# A nanobody loop along a phage tail assembly protein

The target is a phage tail assembly protein from Megamonas, possibly a single domain of it.

Target sequence: MKVILNKGINVNDNIVTEIDLDFDKLTGKDLIAAEKETRHLGDQTPSVLLSMTYQASIVAKIVGVPVDDILALSATDFKKLIAPTASFLLG

Starting nanobody: QVQLVESGGGLVQAGGTLKLSCAASGSSDPIYEMAWYRQAPGKQRELVASITDDDDIEYADSVKGRFTISKDNAENTLYLRMNSLKPEDTAVYYCKAIYRRGNARLAYWGQGTQVTVSS

Folding the sequences together gives this model.
Amino acid sequence: MKVILNKGINVNDNIVTEIDLDFDKLTGKDLIAAEKETRHLGDQTPSVLLSMTYQASIVAKIVGVPVDDILALSATDFKKLIAPTASFLLG
Amino acid sequence: QVQLVESGGGLVQAGGTLKLSCAASGSSDPIYEMAWYRQAPGKQRELVASITDDDDIEYADSVKGRFTISKDNAENTLYLRMNSLKPEDTAVYYCKAIYRRGNARLAYWGQGTQVTVSS
């Protein structure tokens, strides 16, 4: 899933604006690890699949950055990454 | 920090030859694809040629038969040999590298090198 960010995300001291997310490489362990991270951040949503914190944790794992880097994005760029992630998780 | 450094641009007469280089450094992540793009004044940036880690090569129709893309995997260096240059090939040439990081592909761009073809 190709995403074009408006401001971009810092990865290894580069600003990256063109990202292709590969959801097919995720494992059940990745989803469980994201749930643990989500709970650690204080999100107690009963179904994590609906949590934007969980969805951000999944994006962070796919891209290989800390979840705080996803949470610090502009709202526009955050939404661009979260929307396809939510669609994958809920579809 | 990923760095892409283009070199080999310049001024050349029509019919001439140039060889562009792009050295990629600053990451241990594997490179999935490297490409040359170009942008002439007043035009959109366009793909010139690309090569994947599986050696799949694509050329723009306007350069087929005249340009050859190649790479040196040991040096993470991309080349473009440009033969039979035309004034229409005048542009800034950009190197693009797509790295595989985790389950994502991340694109990085060089600063560009000017190629000017005079009549």

Residues are numbered sequentially along each chain, without an antibody numbering scheme. All structures and effects on binding here are computed, not measured.

The starting design lays its CDR3 loop along a target strand. Binder residues A107, R105 and N103 form backbone hydrogen bonds with target E18, D20 and D22, respectively, while N103 and A104 also bond to the backbone of target I62, in a helix. The binder's R101, L106 and Y108 rest on largely nonpolar surface, its K96 and W109 engage target E18, and its N-terminus touches the target from N12 to N14.

Each trial modifies the best design so far, called the reference.

## Along the target strand

Trial 1 changes R to K at position 105. The variant's affinity probably rises above the reference. Both residues make the same backbone hydrogen bond with target D20 and both are positive, so the contacts do not explain the gain. K105 is carried forward.

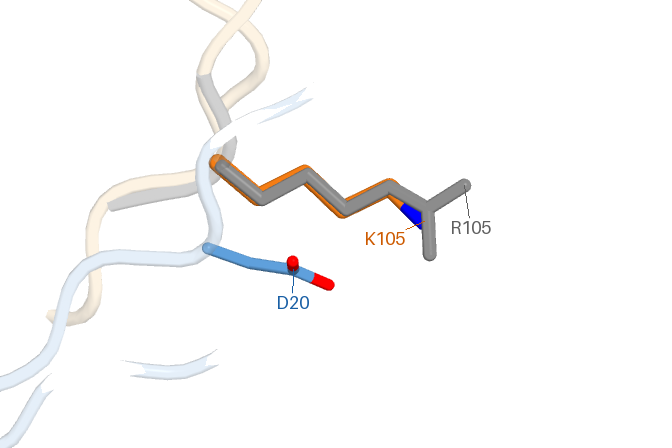
R to K at binder position 105 beside target D20, with the old side chain in gray, the new one in orange and target residues in blue. Each close-up shows one of several predicted models, with close polar atoms joined by dashes; the discussion ignores those that don't recur across predictions.

Trial 2 changes K to A at position 105. Against the target, the alanine form is predicted to perform worse than the reference. The backbone bond with target D20 survives. A positive side chain may be useful near that acidic residue even without a steady salt bridge. K105 stays.

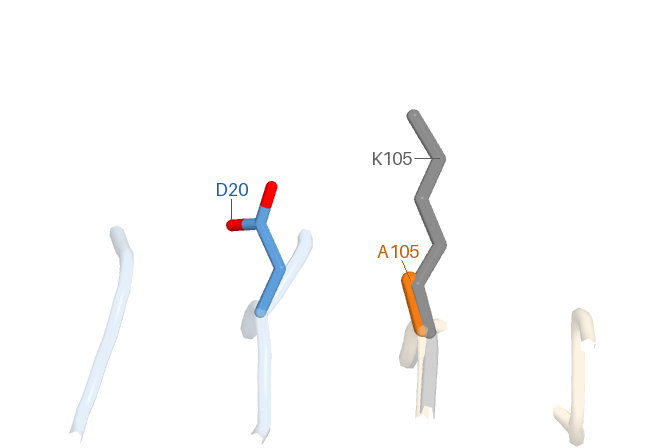
K to A at binder position 105, with target D20.

Trial 3 combines K to Q at position 96 with Y to F at position 108. This variant loses much of its predicted affinity, and no reliable pose emerges. In the reference, K96 forms a salt bridge with target E18, and Y108 lies against target N14 and V16. Glutamine gives up the charge and phenylalanine the hydroxyl. The charge seems the greater sacrifice, but the trial cannot separate them. Neither substitution is kept.

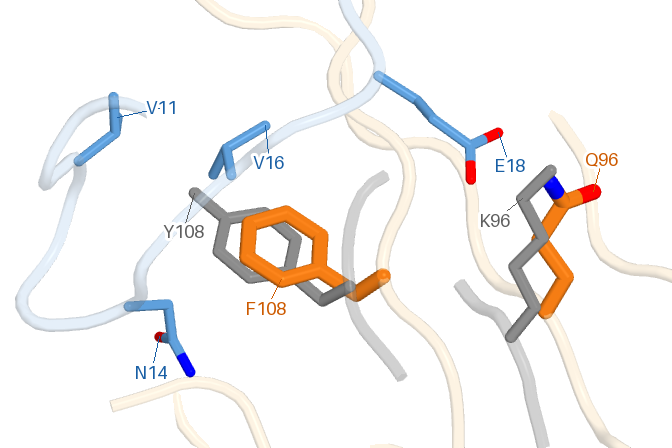
K to Q at binder position 96 and Y to F at 108, with target V11, N14, V16 and E18.

## The loop tip and the target helix

Trial 4 changes G to Y at position 102. The computed verdict is beneficial. Glycine only grazes target I62, whereas tyrosine settles against target V63 and G64. The ring probably helps by covering surface at the helix end that glycine cannot reach. Y102 joins the reference.

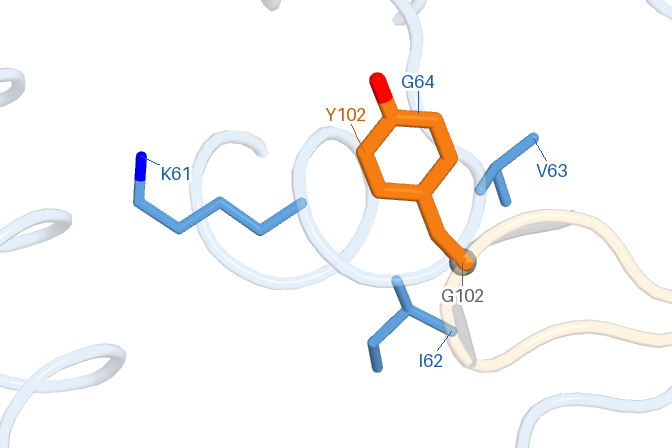
G to Y at binder position 102, with target K61, I62, V63 and G64.

Trial 5 changes A to V at position 104. The variant's affinity probably sinks far below the reference, and its placement becomes uncertain. A104 nestles against target I62 and V63 while bonding to the backbone of I62. That close approach may leave room for a methyl group but not a branched side chain. A104 stays.

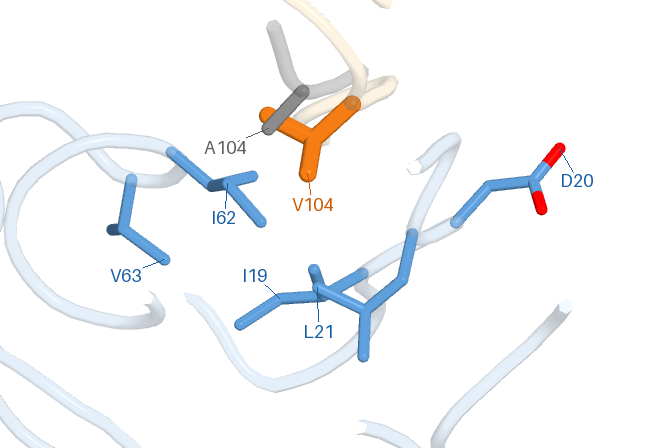
A to V at binder position 104, with target I19, D20, L21, I62 and V63.

Trial 6 pairs K to T at position 96 with A to R at position 104. This form is predicted to perform far worse than the reference, with no dependable binding geometry. Threonine cannot reproduce the salt bridge to target E18, and arginine brings bulk and charge to alanine's nonpolar spot by target I62 and V63. Either could be responsible, and both are dropped.

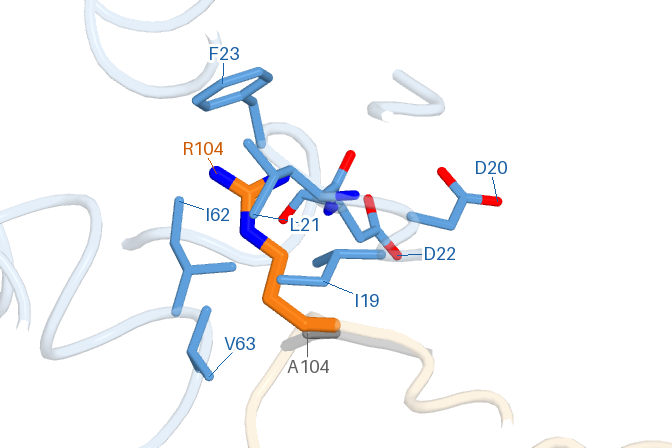
A to R at binder position 104, laid onto the earlier design's pose, with the target stretch I19 to F23, plus I62 and V63.

Trial 7 changes R to I at position 101. The binder is expected to lose a great deal of affinity. Arginine lies across target V11 and V63 and hydrogen-bonds to the backbone of target V63 and G64. Isoleucine merely brushes target I62 and V63, and the binder's Y102 loses its packing on V63 too. The site seems to need a long side chain with hydrogen-bond donors at its tip. R101 stays.

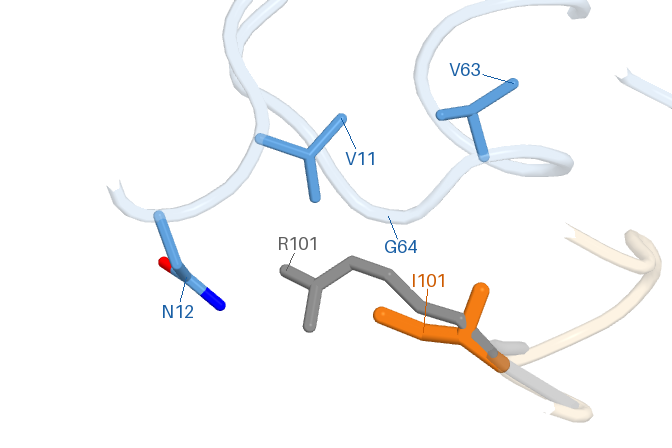
R to I at binder position 101, with target V11, N12, V63 and G64.

## Across both sides of CDR3

Trial 8 combines N to I at position 103 with A to F at position 107. The computed verdict is strongly detrimental. Both positions retain their backbone bonds. I103 adds packing on target D22 and L26, and F107 reaches target K2. However, target E18 loses its salt bridge with binder K96 and its packing with binder W109. The phenyl ring may crowd that arrangement, though neither substitution is tested alone. Both are discarded.

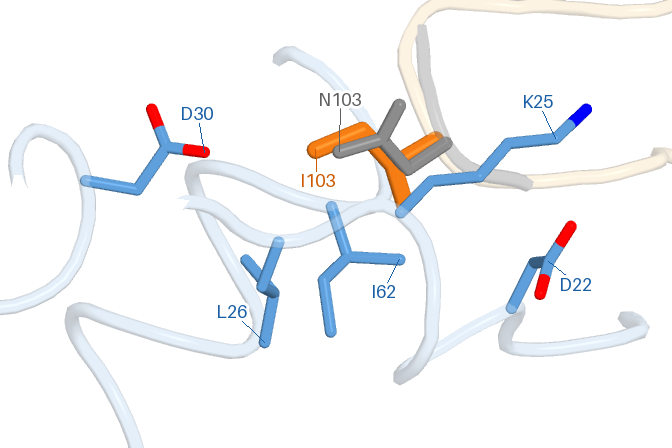
N to I at binder position 103, with target D22, K25, L26, D30 and I62.

Trial 9 pairs Y to F at position 102 with L to Y at position 106. Affinity probably falls well below the reference, and the model finds no convincing pose. Y102 had rested on target V63 and G64, and L106 on target V11, V16 and I19. A larger, more polar side chain may fit that greasy patch poorly, but the missing hydroxyl at 102 could also matter. The reference is unchanged.

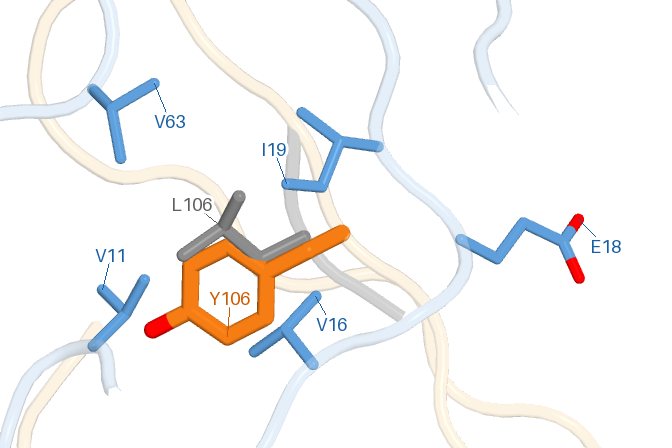
L to Y at binder position 106, with target V11, V16, E18, I19 and V63.

Trial 10 changes R to D at position 100. Against the target, the aspartate form is predicted to fare far worse than the reference, with no trustworthy placement. R100 sits near the similarly charged target K25, so reversing the charge might look attractive. The contacts do not account for the loss; perhaps arginine supports the loop's shape. R100 stays.

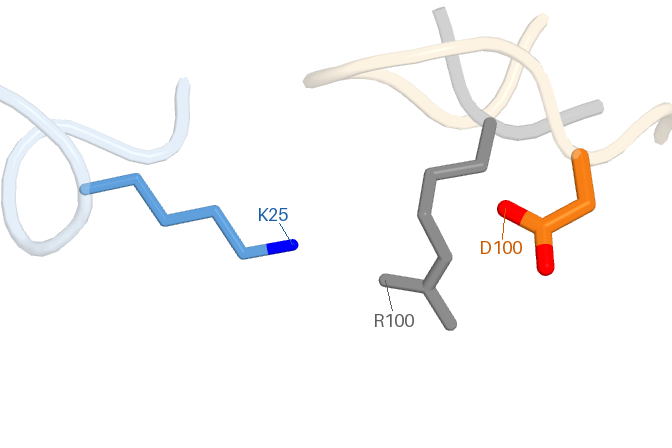
R to D at binder position 100, with target K25.

Trial 11 combines T to I at position 52, in CDR2, with N to Y at position 103. The variant gains predicted affinity. Position 52 makes no lasting target contact before or after. Y103 preserves asparagine's backbone bonds with target D22 and I62 and its packing on target K25 and I62. It also reaches target L26 and D30, hydrogen-bonding to the latter. A ring with a polar tip plausibly suits this mixed surface, although a contribution from I52 cannot be excluded. Both substitutions are carried forward.

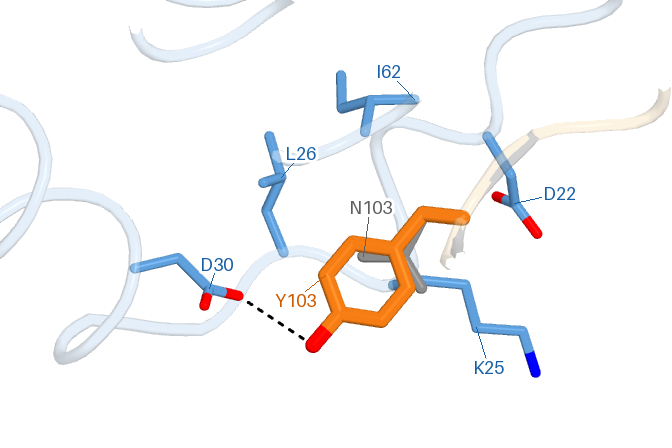
N to Y at binder position 103, with target D22, K25, L26, D30 and I62.

## The nonpolar patches and their neighbors

Trial 12 pairs L to A at position 106 with A to L at position 107. The computed verdict is sharply detrimental, and the pose is unresolved. Alanine probably cannot cover target V11, V16 and I19 as L106 does, while leucine adds bulk where A107 sits close to target E18. Their shares of the loss are unknown, and neither is kept.

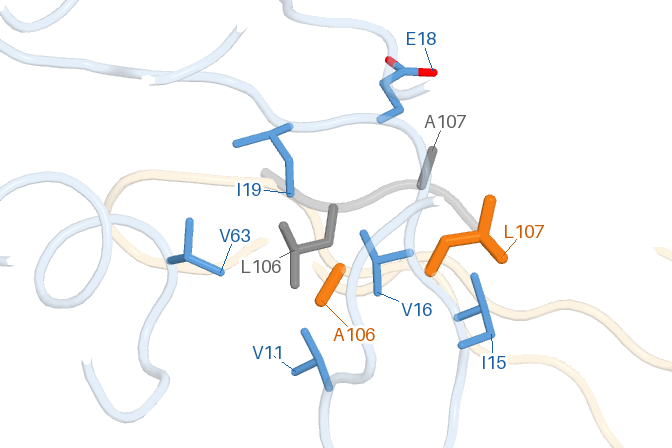
L to A at binder position 106 and A to L at 107, with target V11, I15, V16, E18, I19 and V63.

Trial 13 changes A to G at position 107. The variant's affinity probably drops below the reference. The backbone bond with target E18 remains, but the packing against it disappears. Alanine's methyl group likely supplies a useful contact, and glycine may also loosen the strand. A107 stays.

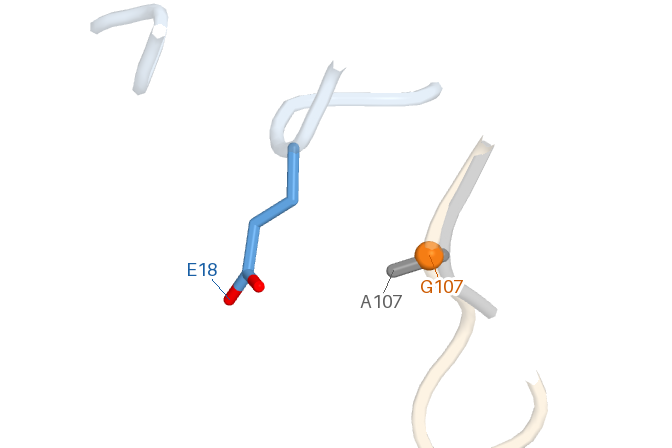
A to G at binder position 107, with target E18.

Trial 14 changes R to V at position 101. The valine form is predicted to perform worse than the reference. It makes only a glancing contact with target I62, giving up arginine's packing and hydrogen bonds. Binder A104 also loses its packing on target V63, as does binder W109 on target E18. A new salt bridge between binder K105 and target D20 apparently cannot compensate. As with isoleucine, a short nonpolar side chain seems unable to do arginine's job, so R101 remains.

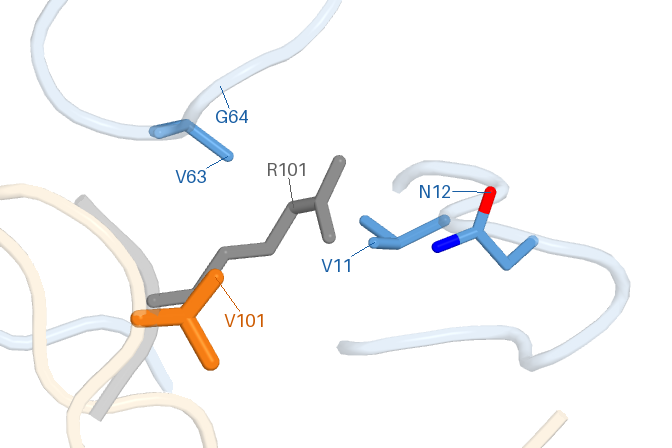
R to V at binder position 101, with target V11, N12, V63 and G64.

Trial 15 changes Y to T at position 108. The binder suffers a large loss of predicted affinity. Threonine hydrogen-bonds to target N14 but lacks tyrosine's packing on target N14 and V16. Binder Q1 loses a hydrogen bond to the backbone of target D13, and binder W109 no longer packs against target E18. The broad ring may steady this whole end of the interface. Y108 stays.

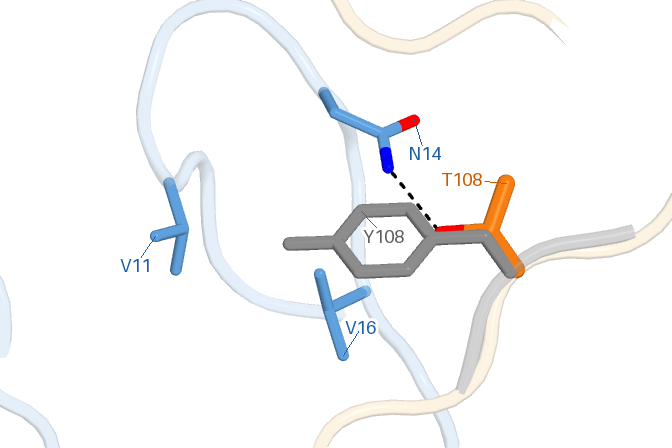
Y to T at binder position 108, with target V11, N14 and V16.

Trial 16 combines Y to P at position 103 with L to F at position 106. The computed verdict is heavily detrimental, with no credible pose. Proline lacks a backbone NH where Y103 bonds with target D22 and I62, and it cannot match tyrosine's reach to target D30. Phenylalanine may also be awkward on leucine's patch of target V11, V16 and I19. The effects cannot be separated, and both substitutions are dropped.

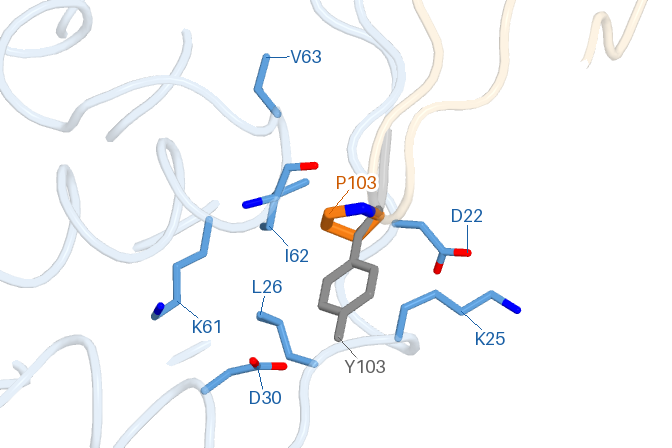
Y to P at binder position 103, laid onto the earlier design's pose, with target D22, K25, L26, D30, K61, I62 and V63.

## The assembled interface

The best design overall comes from trial 11. It carries I52, Y102, Y103 and K105, has a confidently modelled interface, and is predicted to bind far better than the start.

Final sequence: QVQLVESGGGLVQAGGTLKLSCAASGSSDPIYEMAWYRQAPGKQRELVASIIDDDDIEYADSVKGRFTISKDNAENTLYLRMNSLKPEDTAVYYCKAIYRRYYAKLAYWGQGTQVTVSS

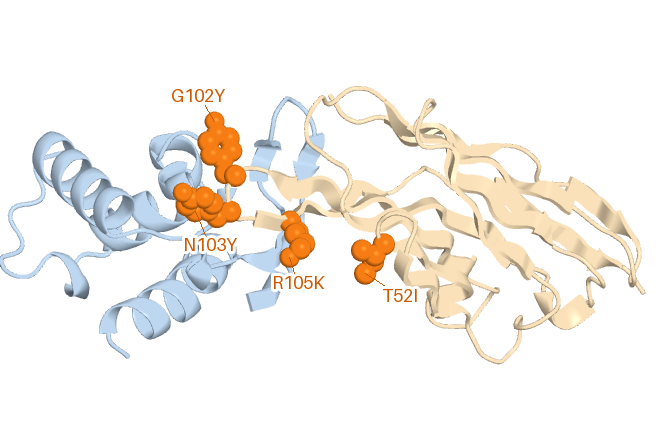
The final complex, with the target in pale blue, the binder in pale orange and side chains that differ from the start as orange spheres.

## What this target wants

The predictions favor a CDR3 whose backbone pairs with target E18, D20, D22 and I62. At the binder's loop tip, they favor a long hydrogen-bond donor, R101, and a ring, Y102, against target V63 and G64. Y103 extends toward target L26 and D30, though its benefit is seen only alongside I52.

Further along the binder, they favor small alanines at 104 and 107, lysine at 105, and a broad ring at 108 over target N14 and V16. L106 on the nonpolar patch and K96 opposite target E18 also look worth keeping, although both are only replaced in paired substitutions.

The predictions argue against short nonpolar residues at 101, extra bulk at 104, alanine at 105, glycine at 107, threonine at 108 and aspartate at 100. With less certainty, they also discourage proline at 103 and large side chains at 107.